Replacements in a minibinder against Rap1 GTPase-GDP dissociation stimulator 1

The starting design is an 81-residue minibinder that lays two helices against a mostly helical face of Rap1 GTPase-GDP dissociation stimulator 1.

Target sequence, which may be one domain of the protein: MDNLSDTLKKLKITAADRTEGSLEGCLDCLLQALAQNNAETSEKIQGSGILQLFANLLTPQASCTAKVADIIAEVAKNEFMRIPCVDAGLISPLVQLLNSKDQEVLLQTGRALGNICYDSRKYQDIGDTFTTFKEL

Starting binder sequence: RRRIRRELRRVRRRRRRLMRLDAHLNRKFQSRIEELKAAGGSEEDREEIRSNRRAKKELREFFGGPEEPLEREIRRLAALA

Structure prediction before any mutation:
Amino acid sequence: MDNLSDTLKKLKITAADRTEGSLEGCLDCLLQALAQNNAETSEKIQGSGILQLFANLLTPQASCTAKVADIIAEVAKNEFMRIPCVDAGLISPLVQLLNSKDQEVLLQTGRALGNICYDSRKYQDIGDTFTTFKEL
Amino acid sequence: RRRIRRELRRVRRRRRRLMRLDAHLNRKFQSRIEELKAAGGSEEDREEIRSNRRAKKELREFFGGPEEPLEREIRRLAALA
């Protein structure tokens, strides 16, 4: 039925309660929905306000960090979602994850940052969002 | 003219930042590969080496070469400047 709406509702509750078991299932559903229809799913993710919650889930210690970064990378394939990802505060925690020793976290974080910071001529320069990259 | 040169500088700056990210990730994956080679030959270690090599290849394709859109835009703008 409308599985995406139910998933987003559960994700907001699960992220607030930090219940990791339910969180993984919700994140898997989001990845599947993004694979089926990125534009529609990204729009619903933005409208739900869940992007700000993702910033809290991007920690080196969380078991779902790589999956959250993967979702962000998929969302940021949509050029209209890049500014919303920046506005949600996702750059700082993603840049911090570039020092992770978890190979899947590094891969998905790199994809996410690359997509968010790829700027076409249609979008304004995000400024020096990558200022910390000079340290790399 | 002046606008084209300004836009060229902006696109070059963005491309350079993406290349720094690519270089950082490449170093991380290559460093892990070298660690695993030095540690010995368990099947888990060999599988992790293969996984790291796939990740390096995936990221190289993601960040592209001369056909990458920002590289193409740089060439287009430079020709107009």

On the binder's first helix, Leu21 sits against target Leu98, Leu113 and Phe133, while Leu25, Lys28 and Phe29 gather around target Leu106. On the second, Ala55 and Leu59 meet target Leu107, and Phe62 and Phe63 lie over target Arg111 and Gly114. Salt bridges join binder Arg14, Arg17 and Glu73 to target Asp119, Asp128 and Arg121, respectively. All structures and binding changes here come from a computational model's assessment of each interface, and none is measured. Each mutant is built on the current lead, initially the starting design.

1. Leu21Met + Phe29Arg + Glu73Ile. Binder Leu21 occupies the hydrophobic patch around target Leu113, Phe29 touches target Gln103, Leu106 and Leu107, and Glu73 pairs with target Arg121. This mutant is predicted to lose affinity and is set aside. It has no reliable modelled pose, so its contacts cannot be read. A charge beside two target leucines could be costly, but the three effects cannot be separated.

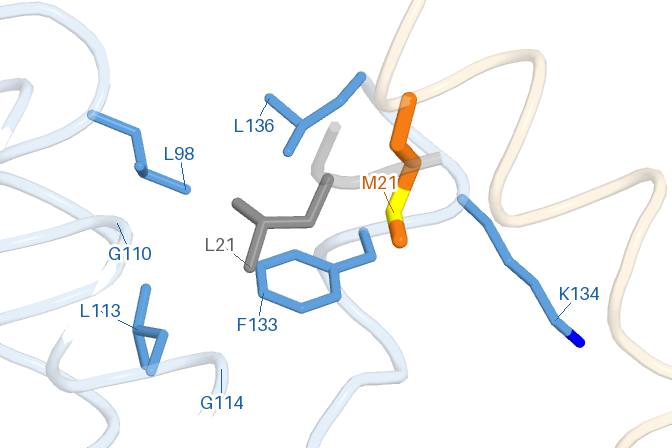
Leu21Met, overlaid on the earlier pose, with the old side chain gray, the new one orange and target residues including Leu98, Leu113 and Phe133 blue. Each close-up shows one of several predicted models, with close polar atoms joined by dashes; the text counts only contacts that most of the models share.

2. Arg14Gln + Lys28Tyr + Phe62Trp. Binder Arg14 forms a salt bridge with target Asp119, Lys28 rests on target Leu106, and Phe62 on target Arg111. It would seem that these replacements leave predicted affinity lower. The binder's placement becomes uncertain. The lost charge or either bulky new ring might be responsible.

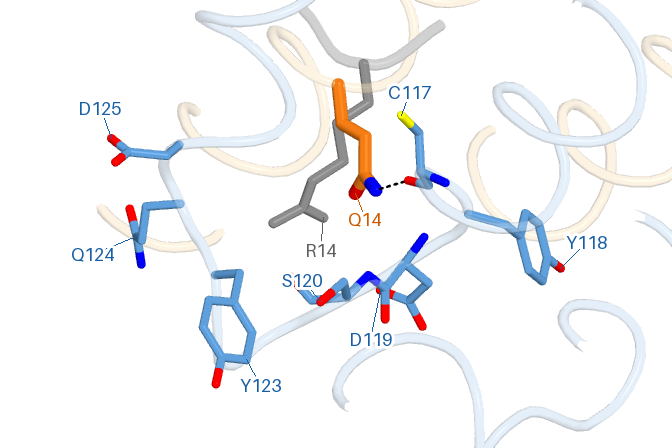
Arg14Gln near target Cys117, Tyr118 and Asp119.

3. His24Ile. Binder His24 hydrogen-bonds to the backbone of target Leu98 and touches target Leu136. The modelled complex is likely looser than with the current lead. No dependable pose emerges, but an isoleucine side chain cannot form that hydrogen bond, which may account for the loss.

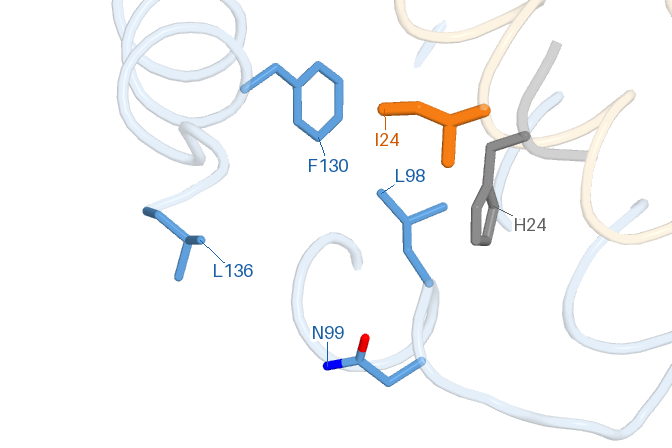
His24Ile beside target Leu98, Asn99 and Leu136.

4. Leu18Val. Leu18, on the binder's first helix, has no consistent contact with the target. With valine in place, the binder is predicted to underperform the current lead. The pose is unresolved, and contacts do not explain the result. Valine's branching near the backbone suits helices less well, which could matter here.

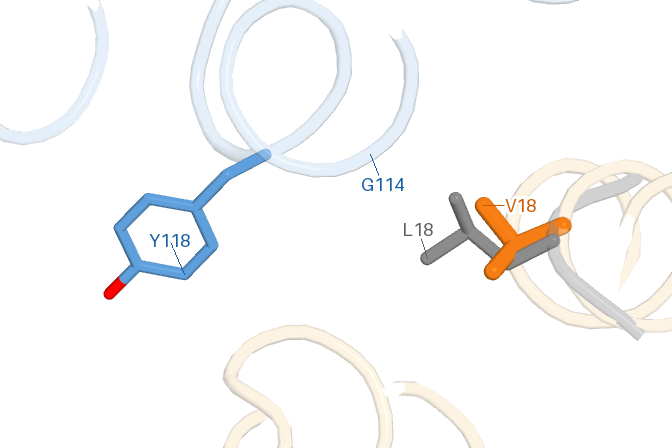
Leu18Val with target Gly114 and Tyr118.

5. Phe29His. The ring of binder Phe29 lies across target Gln103, Leu106 and Leu107. The computed effect of this replacement is to reduce binding. The model cannot place the mutant with confidence. A smaller, more polar ring is plausibly a poorer partner for the two leucines.

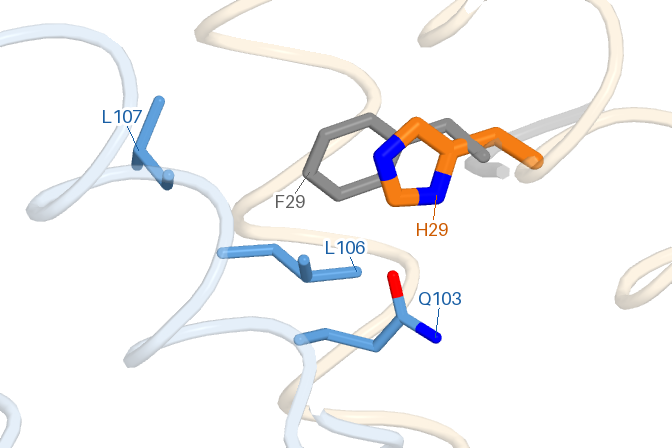
Phe29His, overlaid on the earlier pose, with target Gln103, Leu106 and Leu107.

6. Leu21Tyr. Binder Leu21 nestles among target Leu98, Leu113 and Phe133. The tyrosine mutant loses predicted affinity. Its binding position is uncertain, though a long ring tipped with a hydroxyl may be too large or too polar for this patch.

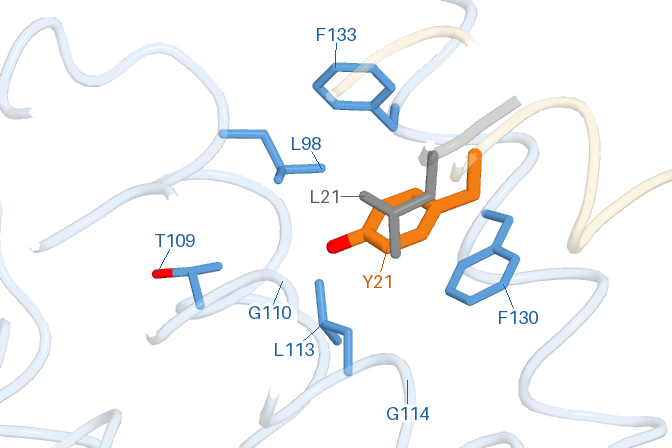
Leu21Tyr among target Leu98, Leu113 and Phe133.

7. Arg27Trp. Arg27, on the binder's first helix, only grazes target Leu136. The replacement appears to leave computed affinity lower. There is no trustworthy pose, and so faint an original contact offers little explanation.

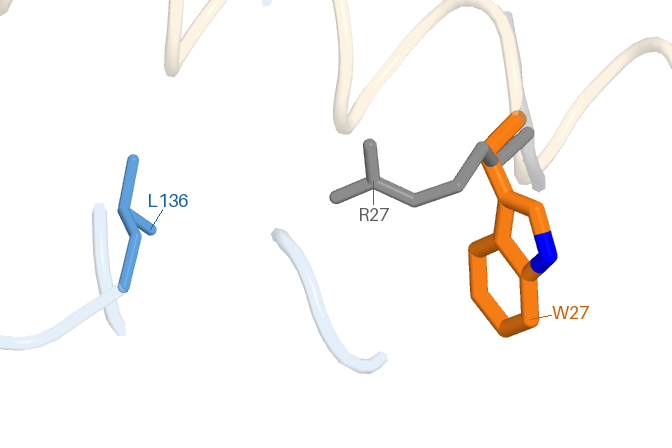
Arg27Trp next to target Leu136.

8. Leu21Ile + His24Tyr + Arg27Met. Binder Leu21 contacts target Leu98, Leu113 and Phe133, His24 bonds to the target's Leu98 backbone, and Arg27 brushes target Leu136. The complex is expected to be looser than with the current lead. Again the pose is unsettled. Losing His24 is a reasonable suspect given mutant 3, but no replacement is isolated here.

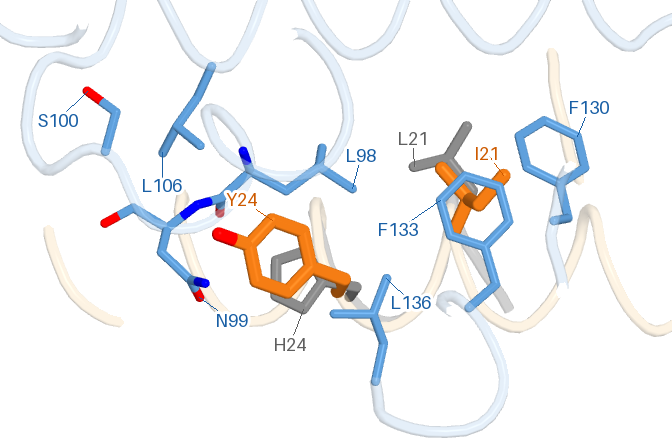
His24Tyr and Leu21Ile, overlaid on the earlier pose, near target Leu98, Leu106 and Phe133.

9. Glu73Gln. Glu73, on the binder's second helix, forms a salt bridge with target Arg121. With glutamine in place, the binder roughly matches the current lead in the prediction, and the starting design is kept. Gln73 makes no lasting contact. Binder Ser51 gains a hydrogen bond to target Gln103, while Arg32 leaves that residue and Arg17 loses its bond to the target's Gly127 backbone. The salt bridge seems dispensable.

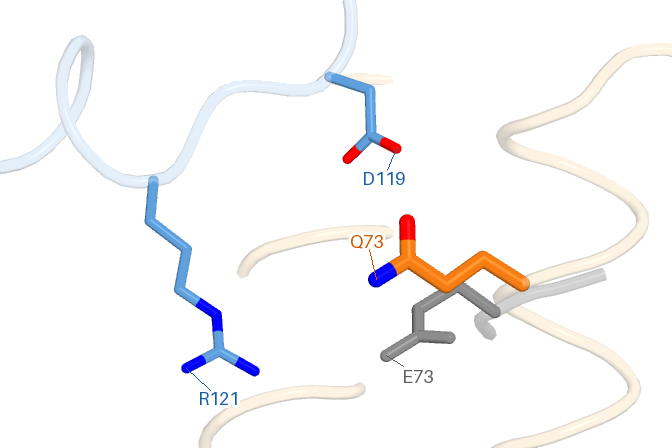
Glu73Gln with target Asp119 and Arg121.

10. Ala55Leu. Ala55, on the binder's second helix, touches only target Leu107. What this replacement does to predicted binding is improve it, and the mutant becomes the current lead. Leu55 reaches both Gln103 and Leu107 of the target, probably filling space that a methyl group leaves open. Binder Leu18 now meets target Gly114 and Tyr118, and Lys28 meets target Asn99. Meanwhile, binder Phe29 leaves target Leu107, and Arg17 loses its polar links to target Gly127 and Asp128.

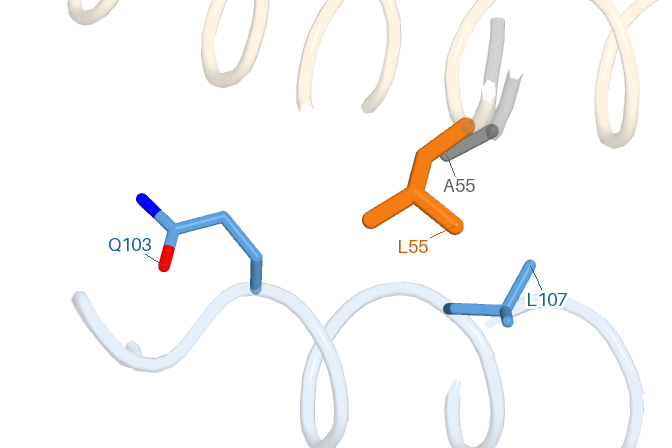
Ala55Leu beside target Gln103 and Leu107.

11. Glu7Lys + Arg14Lys + Lys28Arg. In the Ala55Leu lead, Glu7 has no regular target contact, Arg14 skims the region around target Asp119, and Lys28 lies against target Asn99 and Leu106. This mutant loses affinity in the model and is not kept. Lys7 still finds no steady partner, and Lys14 just reaches target Tyr118 and Asp119. Arg28 retains the packing and adds hydrogen bonds to the backbone of target Leu98, Asn99 and Ser100, while binder Glu68 loses one to target Tyr118. The new bonds do not ensure a better overall prediction, and the source of the loss is unclear.

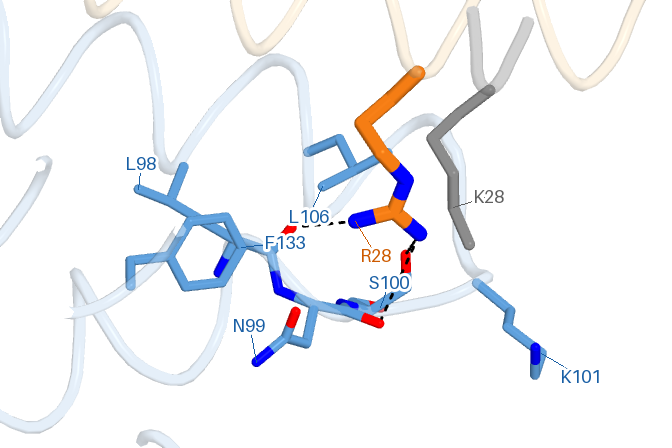
Lys28Arg near target Leu98, Asn99, Ser100 and Leu106.

12. His24Ile, now on the Ala55Leu lead. Here binder His24 both rests against target Leu98 and hydrogen-bonds to its backbone. It would seem that the replacement leaves predicted affinity far lower. No reliable pose remains. Losses on two backgrounds suggest that hydrophobic bulk cannot substitute for histidine's shape and hydrogen bond.

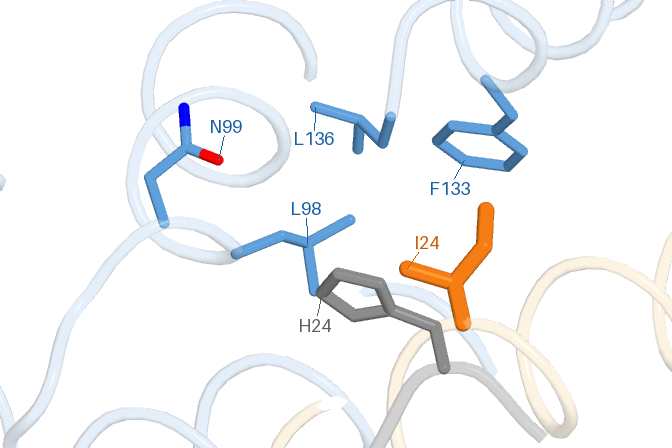
His24Ile with target Leu98, Asn99 and Phe133.

13. Glu73Ile. In the current lead, Glu73 has no persistent target contact. The modelled complex is likely much looser with isoleucine. The binder cannot be placed reliably, and contacts do not account for the drop. Since glutamine is tolerated in mutant 9, the position may need a polar, helix-friendly residue more than a charge.

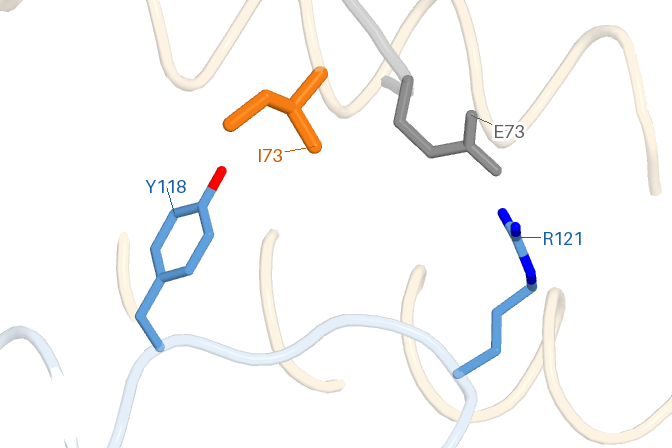
Glu73Ile, overlaid on the earlier pose, with target Tyr118 and Arg121.

14. Arg17Ile. Binder Arg17 now leans on target Phe130. With isoleucine in place, the binder is computed to underperform the current lead. Ile17 keeps that contact and adds target Gly127, but binder Leu55 parts from target Gln103, and Glu58 from target Leu107. The cost may therefore lie in how the second helix sits.

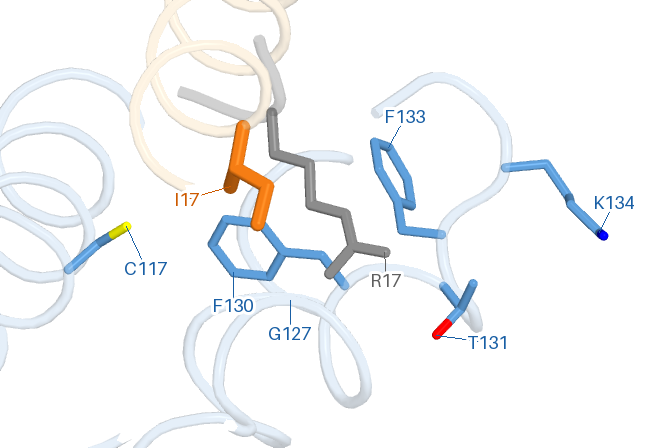
Arg17Ile near target Gly127 and Phe130.

15. Pro66His. Pro66, in the binder's second helix, makes no sustained contact with the target. The predicted effect on binding is a large improvement, and the current lead now carries Ala55Leu + Pro66His. His66 hydrogen-bonds to target Asn115 and lies against target Tyr118. Binder Leu25 gains contact with target Leu98 and Phe62 with target Gly114, while Glu68 loses its bond to target Tyr118. A polar ring probably suits this pairing of an amide and an aromatic, and removing proline may also steady the helix.

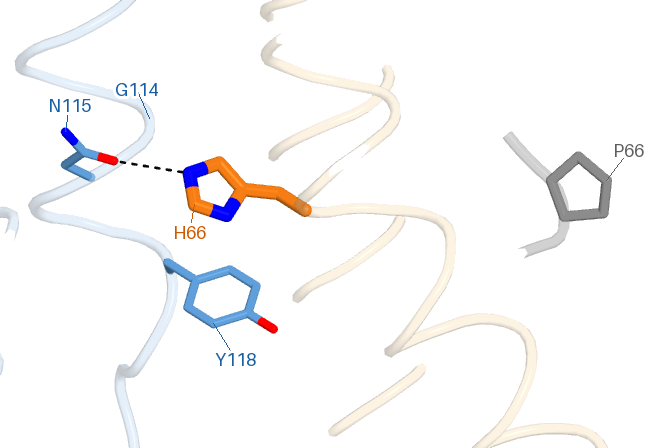
Pro66His, with the old binder overlaid on the new pose, beside target Gly114, Asn115 and Tyr118.

16. Phe29Leu. Binder Phe29 covers target Gln103 and Leu106. The leucine mutant is predicted to lose a great deal of affinity and is set aside. Its pose is undetermined. Taken with the histidine of mutant 5, this suggests that the site wants a ring that is both large and nonpolar.

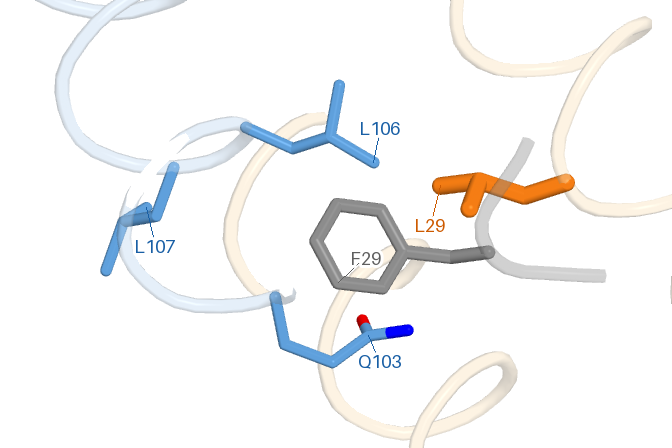
Phe29Leu with target Gln103, Leu106 and Leu107.

17. Arg17Ile + Leu21Ile + Pro69Gly. Binder Arg17 touches target Phe130, Leu21 meets target Leu98, Leu113 and Phe133, and Pro69 grazes target Tyr118. Together, the replacements appear to leave predicted affinity higher, and all three are carried forward. Ile17 stays on target Phe130, Ile21 keeps target Leu113 and Phe133 but not Leu98, and Gly69 remains marginal. Binder Lys28 gains hydrogen bonds to the backbone of target Asn99 and Ser100, and Phe63 reaches target Gly110. The helices may settle better as a whole. No single replacement can be credited, especially as Arg17Ile alone and Leu21Ile in another combination fare worse on earlier leads.

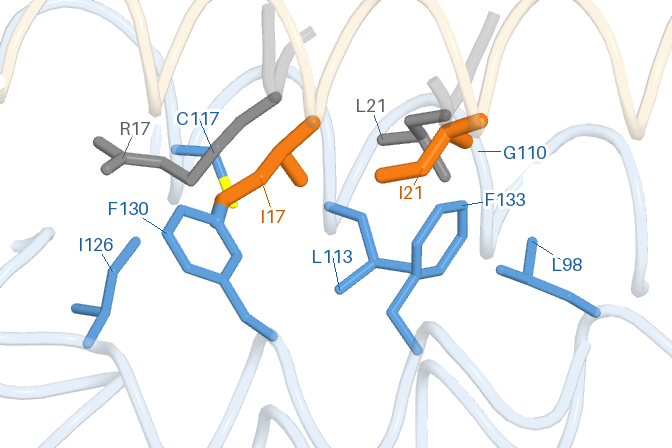
Leu21Ile and Arg17Ile among target Leu98, Leu113, Phe130 and Phe133.

The best design overall is mutant 17, which carries Arg17Ile + Leu21Ile + Ala55Leu + Pro66His + Pro69Gly. Its interface is modelled with confidence, and its predicted binding is far better than that of the start.

Final binder sequence: RRRIRRELRRVRRRRRILMRIDAHLNRKFQSRIEELKAAGGSEEDREEIRSNRRLKKELREFFGGHEEGLEREIRRLAALA

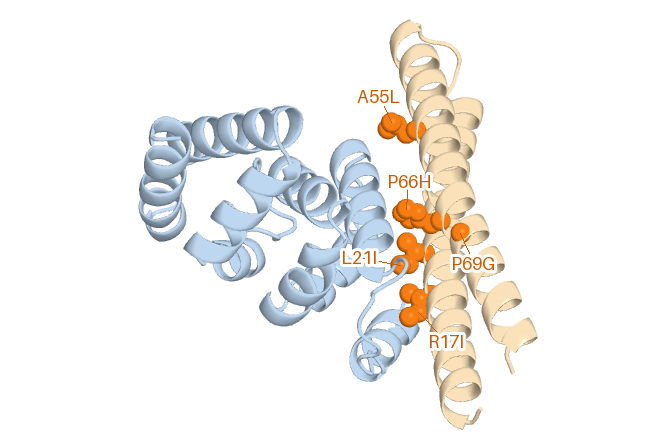
The whole final complex, with the target pale blue, the binder pale orange and side chains that differ from the start as orange spheres.

The predictions favor a binder that covers the target's hydrophobic surface with nonpolar side chains of the right size. On the first helix, that means an aliphatic residue at 21 against target Leu113 and Phe133, Leu25 against target Leu98 and Leu106, Phe29 over target Gln103 and Leu106, and Leu18 by target Gly114 and Cys117. On the second, leucine is preferred to alanine at 55, joining Leu59 on target Leu107, while Phe62 and Phe63 cover the area around target Gly114.

They also favor residues that pack and hydrogen-bond at once: binder His24 at target Leu98, Lys28 at target Asn99 and Ser100, and His66 at target Asn115 and Tyr118. They disfavor isoleucine at binder positions 24 and 73, histidine or leucine at 29, tyrosine at 21, valine at 18 and tryptophan at 27. Isoleucine at 17 is favored only in combination. None of the starting salt bridges remains in the final interface, which rests on close packing and well-placed hydrogen bonds.